Interviewer: The target is a virion structural protein from unclassified Caudoviricetes: MAITIPYTRLASFKNLDKNLRWGQAFHSHMELHKITNPEDKEWCDKLWNADDRTAADLLASVVDYNN

The starting antibody Fv, numbered sequentially along each chain, is: VH: EVQLVESGGVLVKPGGSLKLSCAASGFTFSNYIMSWVRQTPEKRLEWVATITSSGDTIYYTDDVKGRFTVSRDNARNNLFLQMSHLRSEDTGIYYCSRPSVLPKAGFWGRGTTLTVSS VL: DIQMTQSPTSLSVSVGETVTITCRISENIGHLLAWYQQKEGKSPQLLVYAADLLADGVPSRFSGSGSGTQYSLKINSLQSEDFGNYYCQHEIIKSTTFGGGTKVEIK

Structure prediction before any mutation:
Amino acid sequence: MAITIPYTRLASFKNLDKNLRWGQAFHSHMELHKITNPEDKEWCDKLWNADDRTAADLLASVVDYNN
Amino acid sequence: EVQLVESGGVLVKPGGSLKLSCAASGFTFSNYIMSWVRQTPEKRLEWVATITSSGDTIYYTDDVKGRFTVSRDNARNNLFLQMSHLRSEDTGIYYCSRPSVLPKAGFWGRGTTLTVSS
Amino acid sequence: DIQMTQSPTSLSVSVGETVTITCRISENIGHLLAWYQQKEGKSPQLLVYAADLLADGVPSRFSGSGSGTQYSLKINSLQSEDFGNYYCQHEIIKSTTFGGGTKVEIK
Repeated sequence: MAITIPYTRLASFKNLDKNLRWGQAFHSHMELHKITNPEDKEWCDKLWNADDRTAADLLASVVDYNN
Repeated sequence: EVQLVESGGVLVKPGGSLKLSCAASGFTFSNYIMSWVRQTPEKRLEWVATITSSGDTIYYTDDVKGRFTVSRDNARNNLFLQMSHLRSEDTGIYYCSRPSVLPKAGFWGRGTTLTVSS
Repeated sequence: DIQMTQSPTSLSVSVGETVTITCRISENIGHLLAWYQQKEGKSPQLLVYAADLLADGVPSRFSGSGSGTQYSLKINSLQSEDFGNYYCQHEIIKSTTFGGGTKVEIK
């Protein structure tokens, strides 16, 4: 139902594509375009359209810190 | 404009107790893990503790376990550090910190100075 | 426990010089390494995160590099406002470790 991002996936991710904002690069890395559940898709679309500050806020709300 | 404002640092005798506060604004505080970091008089930086966004889990550096407790009030955007059995090596500037793991998340407050001296 | 060795401990340099600060870490940490700048009387400010990504507002004369157990911060054509202390940081949720710091001061 709610999207959850593993901390280890976030912590190991590095934006290597200079043409993408961080949120877009992470969205692509996690293949979030494949998520079709309406509530989760809305969150994913927000991440894609976010500037870096907004992306940090969006991710902070869904990170699973179980290391 | 992210702001973290620490307060409560004073001179305390060894063995004493003190509670530090950190007021947060400019971001959704309840979404973020938060940390306490201290800077010794020798300018070394030492991590003290990290608390999860919900406050359910707290991780401490070994030398403060059993003496320090971290808590947070997400409704009022406050982070706290309760200290007891203070030692001279606890002397330093205490910073409230939002960790840097998330993009542009890294931010430190202005610090509050604790001196532990007889 | 993760050990972090930052070198050099201090640098005495002139404006316009290029400096390199190194952080060696006892274990491979991926790229969870940050660099902070602390000017006298101020709190630390983020310069680099994820080993080589510049924080907002940081001039392009700063760059981070490295992987595994060794990381570097480079300052090309150092400016007068760049004098201060620099710290590397490895941060994971259960613990955080800092390098011992590098003081960069006027020759």

Every structure and outcome here is computed rather than measured.

The first step is heavy-chain L102M+P103I. Is it enhancing, neutral or detrimental?

Designer: The starting parent has no reliable placement on the target, so the old contacts are unknown. The pair is predicted to be detrimental. The variant cannot be placed either, which leaves the loss unexplained.

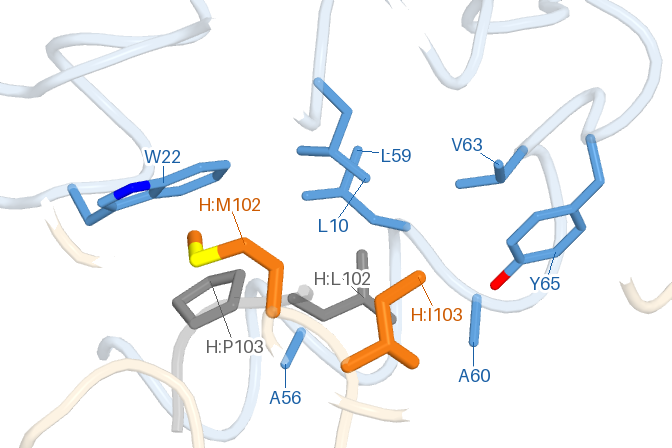
Heavy-chain L102M+P103I near target L10, W22 and A56, with old side chains gray, new ones orange and target residues blue. These views use one predicted model apiece and draw its polar contacts as dashes; the text goes by what most predictions agree on, which may be fewer bonds.

Interviewer: What is the net effect of heavy-chain Y32L+V101L?

Designer: A net loss in predicted binding. CDR-H1 gives up an aromatic ring and CDR-H3 gains a carbon, but without a dependable pose I cannot say which matters.

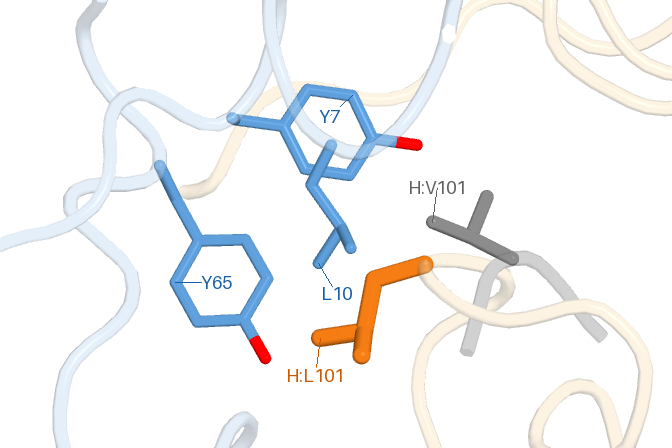
Heavy-chain V101L with target Y7, L10 and Y65.

Interviewer: Does heavy-chain Y59M+L102F raise, lower or preserve binding?

Designer: It lowers it, in the prediction. With a flexible methionine in CDR-H2 and a ring in CDR-H3, the placement remains uncertain.

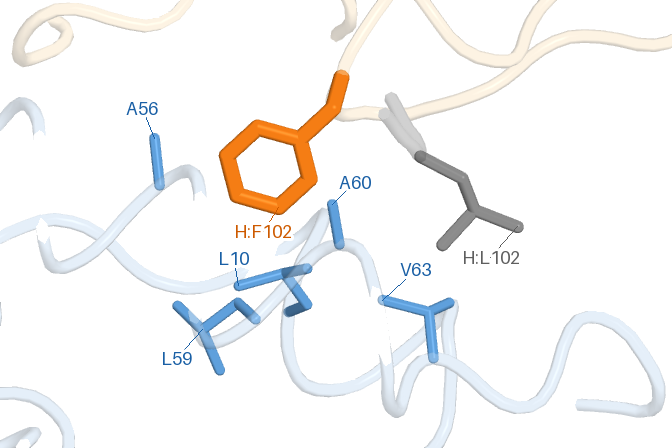
Heavy-chain L102F near target L10, A56 and L59, with the old binder laid onto the new pose.

Interviewer: Does heavy-chain L102I + light-chain D52S weaken or strengthen the grip?

Designer: It weakens the modelled grip. One swap moves a side-chain branch and the other removes a negative charge, but there are no trustworthy contacts to interpret.

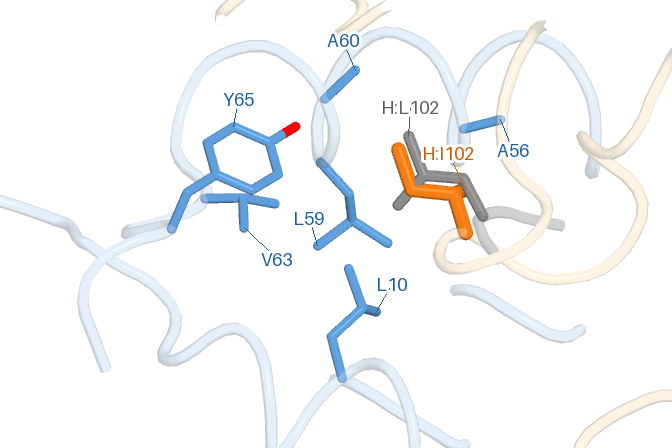
Heavy-chain L102I among target L10, A56, L59 and A60.

Interviewer: How would you classify light-chain D52K alone?

Designer: Detrimental to predicted affinity. Reversing this CDR-L2 charge still leaves the binding mode unresolved.

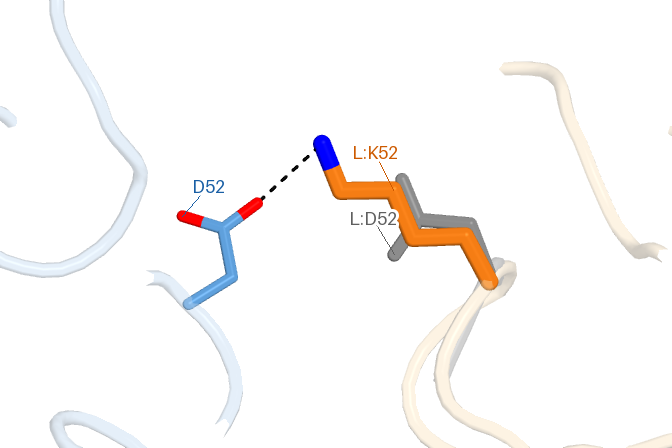
Light-chain D52K and the target's own D52, with the old binder laid onto the new pose.

Interviewer: What is the net result of light-chain I93M, in CDR-L3?

Designer: A computed loss. Methionine is more flexible than isoleucine, but no clear pose shows whether that matters. The starting design remains the parent.

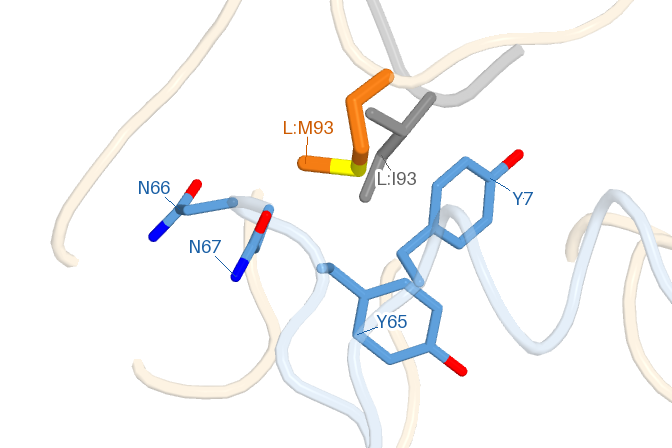
Light-chain I93M with target Y7, Y65 and N66.

Interviewer: Is binding raised, lowered or preserved by heavy-chain Y32W?

Designer: The tyrosine's contacts are unknown, but predicted binding is raised, and this becomes the parent. There is now a credible pose, with the tryptophan lying against target A56, D57 and A60 and hydrogen-bonding to D57. Those small alanines probably leave room on the helix for a broad ring, whose NH can also serve the aspartate.

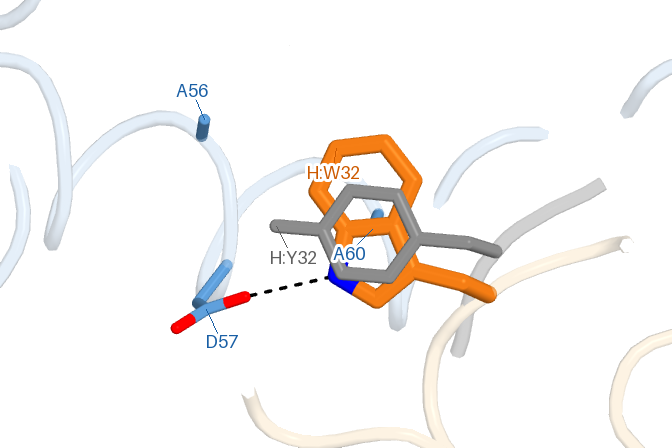
Heavy-chain Y32W with target A56, D57 and A60.

Interviewer: In this parent, heavy-chain F27 grazes target D57, and light-chain A50 grazes target A11 and K14. Does heavy-chain F27S + light-chain A50P loosen or tighten the hold?

Designer: It is predicted to loosen it, and the pose becomes uncertain. Serine may remove support within CDR-H1, or proline may distort CDR-L2; this step cannot separate them.

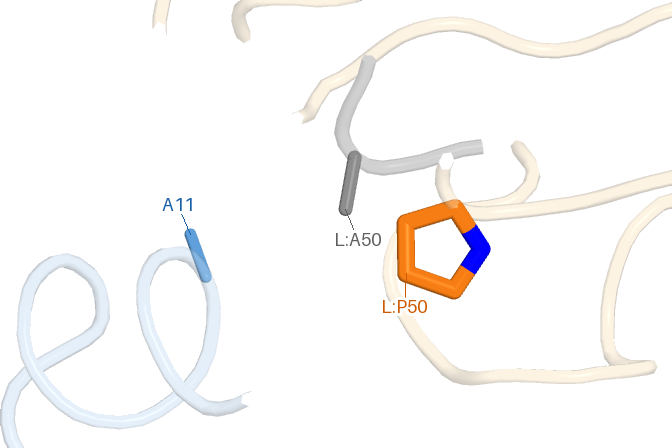
Light-chain A50P beside target A11.

Interviewer: Heavy-chain L102 rests against target L10, A56 and A60. Is L102R enhancing, neutral or detrimental?

Designer: Strongly detrimental to predicted affinity, with no reliable placement left. That patch is nonpolar, so arginine would probably have to shed water without finding a partner for its charge.

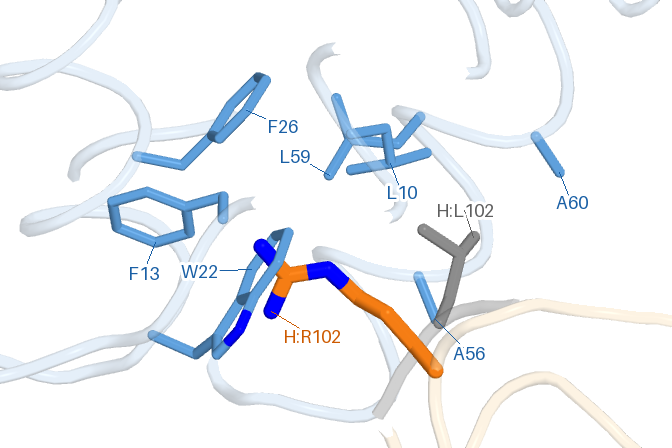
Heavy-chain L102R laid onto the earlier pose, near target L10, W22, A56 and A60.

Interviewer: Light-chain H31 only brushes target A11 and K14. What is the net effect of H31F?

Designer: A net loss in modelled binding, and the pose is again doubtful. A purely hydrophobic ring may suit this edge near a lysine poorly, though such faint contacts explain little.

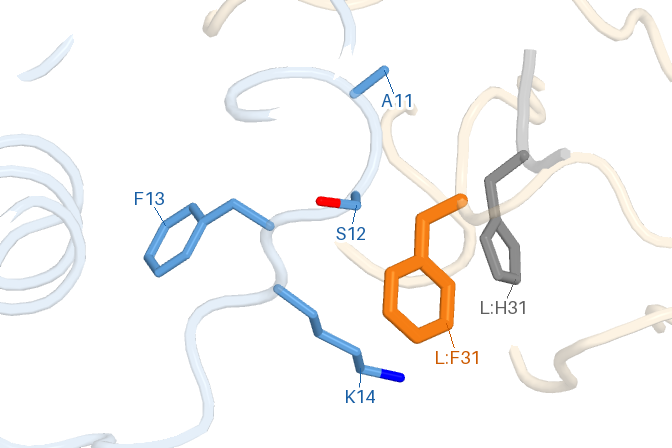
Light-chain H31F with target A11, S12, F13 and K14.

Interviewer: Heavy-chain F27 has just that glancing contact with target D57. Does F27Q raise, lower or preserve binding?

Designer: It lowers predicted binding sharply, and the antibody no longer settles convincingly. The direct contact seems too small to explain this. Phenylalanine here often supports the fold of CDR-H1, so losing it may displace heavy-chain W32. That would also fit the earlier serine result.

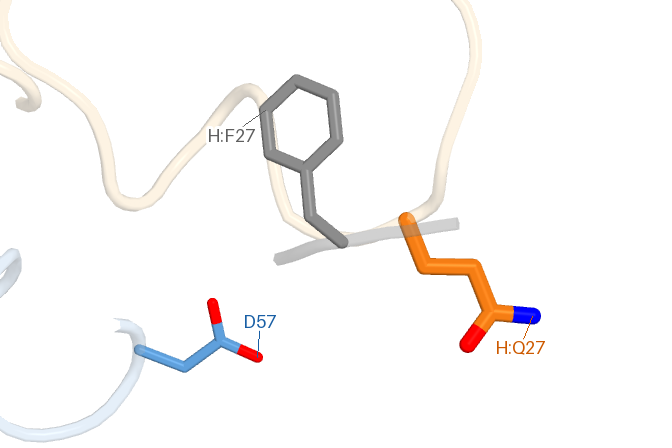
Heavy-chain F27Q beside target D57.

Interviewer: Heavy-chain G26 hydrogen-bonds through its backbone to target R53. Does G26N weaken or strengthen the grip?

Designer: Neither; the predicted grip is essentially unchanged, and the parent stays. The asparagine makes no consistent target contact, suggesting that the bond to R53 contributes little.

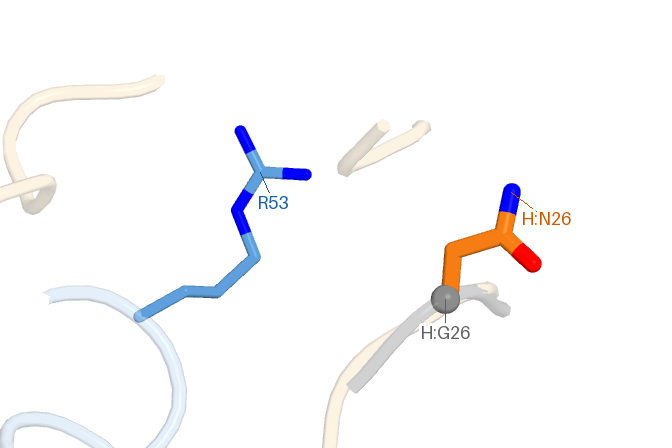
Heavy-chain G26N beside target R53.

Interviewer: Heavy-chain L102 still meets target L10, A56 and A60, while light-chain H31 skims target A11 and K14. How do you classify heavy-chain L102P + light-chain H31K?

Designer: Strongly enhancing in the prediction, and both swaps enter the parent. The proline sits against target Y7 and L10, while the lysine finds no lasting partner. Heavy-chain T28 gains a backbone hydrogen bond to target D57, heavy-chain V101 moves from target Y7 to L59 and A60, and light-chain L32 loses its contact with target A11.

Proline restricts the backbone, so it may hold CDR-H3 in a shape that fits the nonpolar patch better. Neither swap appears alone, however, so the credit belongs to the pair.

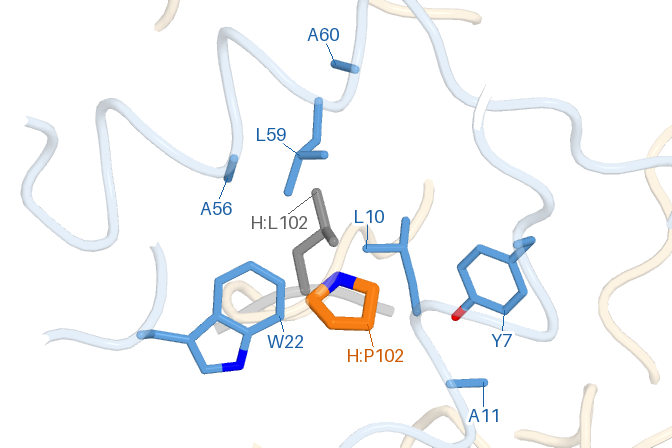
Heavy-chain L102P among target Y7, L10, L59 and A60.

Interviewer: Heavy-chain T28 now bonds to target D57 through both backbone and side chain. Heavy-chain W32 covers target A56, D57 and A60 and also bonds to D57. What is the net effect of T28K+W32L?

Designer: A large loss in predicted binding. The lysine hardly reaches D57 and the leucine keeps only A60, although heavy-chain V101 picks up target A56. Both positions lose their hydrogen bonds to D57, which, along with the smaller covered surface, probably accounts for the drop. A positive charge near an aspartate does not guarantee a salt bridge.

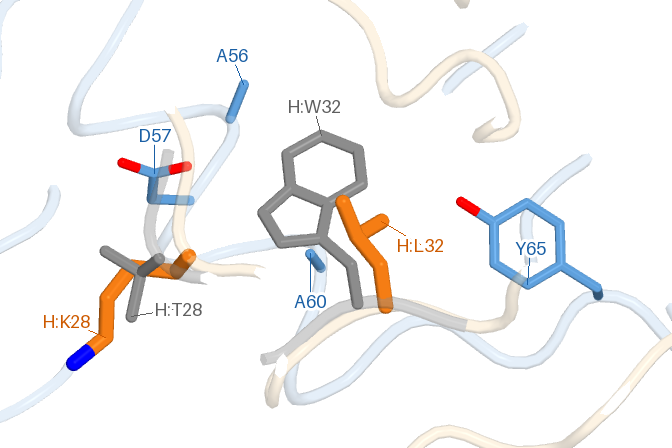
Heavy-chain T28K+W32L with target A56, D57, A60 and Y65.

Interviewer: Heavy-chain T28 has those same bonds to target D57, and light-chain I92 has no persistent target contact. Does heavy-chain T28A + light-chain I92G raise, lower or preserve binding?

Designer: It raises computed binding, and both swaps are carried forward. Alanine keeps the backbone bond and nestles against D57, so the threonine hydroxyl appears dispensable. Glycine makes no steady contact either, but might change how CDR-L3 sits. The contacts do not reveal which swap brings the gain.

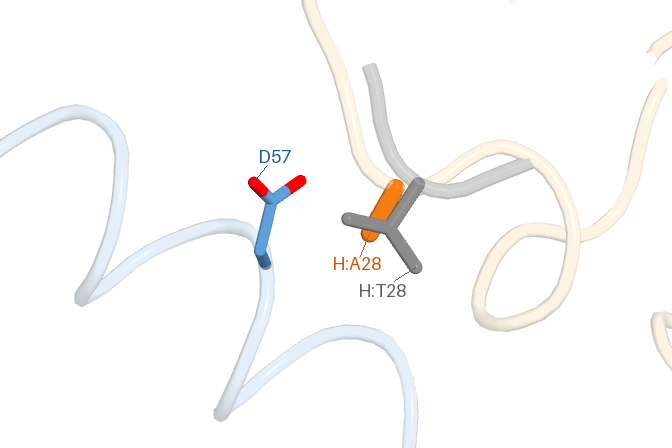
Heavy-chain T28A beside target D57.

Interviewer: Heavy-chain P102 leans on target Y7 and L10. Does P102K weaken or strengthen the hold?

Designer: It greatly weakens the predicted hold, and no dependable pose remains. Lysine frees the backbone and brings a charge to a nonpolar surface. Together with the arginine result, that suggests this position tolerates long, positive side chains poorly.

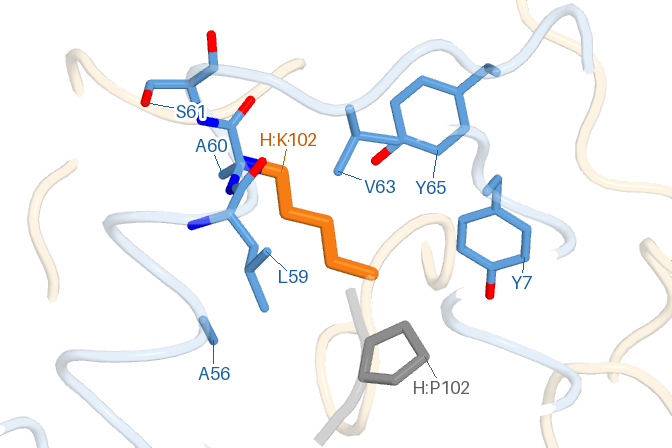
Heavy-chain P102K laid onto the earlier pose, near target Y7, A56, L59 and A60.

Interviewer: Heavy-chain S100 lightly touches target Y7 and Y65, and heavy-chain P103 fits against target W22, D52 and A56. Is S100A+P103F enhancing, neutral or detrimental?

Designer: Strongly detrimental to modelled affinity, and the placement becomes unreliable. Phenylalanine may be too bulky for the proline's niche, or the loop may need the proline's rigidity or the serine's hydroxyl. The pair leaves that open.

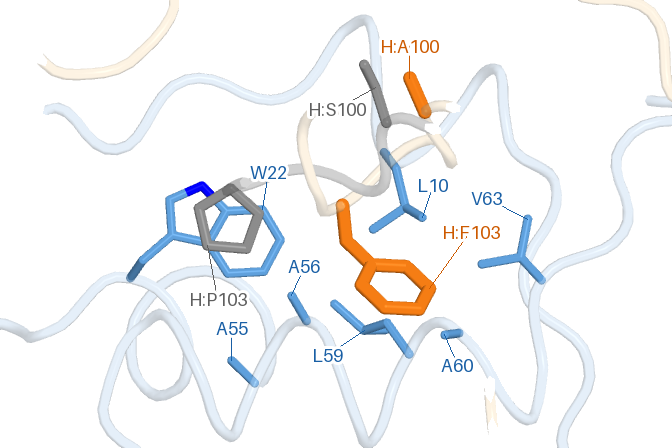
Heavy-chain S100A+P103F laid onto the earlier pose, near target L10, W22, A56 and L59.

Interviewer: Heavy-chain W32 spans target A56, D57 and A60, with its hydrogen bond to D57. What is the net result of W32R?

Designer: A large predicted loss. Arginine forms a salt bridge with D57 and still meets A60, but the packing against A56 and D57 is gone. Charge pairing apparently cannot replace the broad ring's fit on this helix.

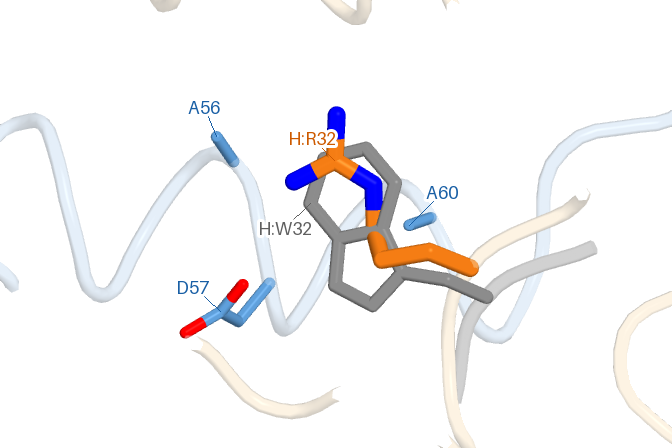
Heavy-chain W32R with target A56, D57 and A60.

Interviewer: Which design comes out best overall?

Designer: The one carrying heavy-chain T28A+Y32W+L102P and light-chain H31K+I92G. It is predicted to bind far better than the start, with a confidently modelled interface: VH: EVQLVESGGVLVKPGGSLKLSCAASGFAFSNWIMSWVRQTPEKRLEWVATITSSGDTIYYTDDVKGRFTVSRDNARNNLFLQMSHLRSEDTGIYYCSRPSVPPKAGFWGRGTTLTVSS VL: DIQMTQSPTSLSVSVGETVTITCRISENIGKLLAWYQQKEGKSPQLLVYAADLLADGVPSRFSGSGSGTQYSLKINSLQSEDFGNYYCQHEGIKSTTFGGGTKVEIK

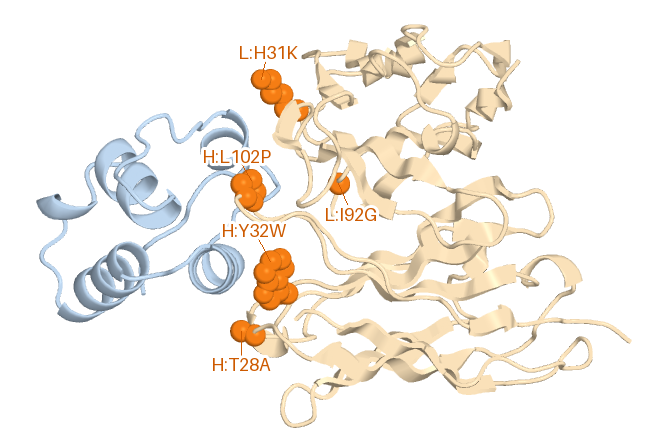
The whole final complex, with the target pale blue, the binder pale orange and side chains that differ from the start as orange spheres.

Interviewer: What does this target want from a binder?

Designer: The predictions favor close packing along the target helix bearing A56, D57 and A60, with hydrogen bonds to D57. The clearest evidence is for tryptophan at heavy-chain 32, which supplies both. Beside it, a small heavy-chain A28 bonds to D57 through its backbone, while heavy-chain N31 bonds to the backbone of D57 and touches target S61.

In CDR-H3, they favor compact nonpolar residues: heavy-chain V101 against target L59 and A60, heavy-chain P102 against target Y7 and L10, and heavy-chain P103 against target W22, D52 and A56. Heavy-chain K104 lies along target D52, R53 and A56, though no step probes it.

Around that core, heavy-chain I33 and light-chain I93 meet target Y65, light-chain L32 meets target Y7, and light-chain A50 meets target A11. Light-chain D52 supplies a negative charge for a salt bridge with target K14.

The predictions disfavor arginine or lysine at heavy-chain 102, trading heavy-chain W32 for a salt bridge, and polar replacements for heavy-chain F27, despite its slight contact. Larger residues at heavy-chain 103 also look unfavorable, although that evidence comes only from paired swaps.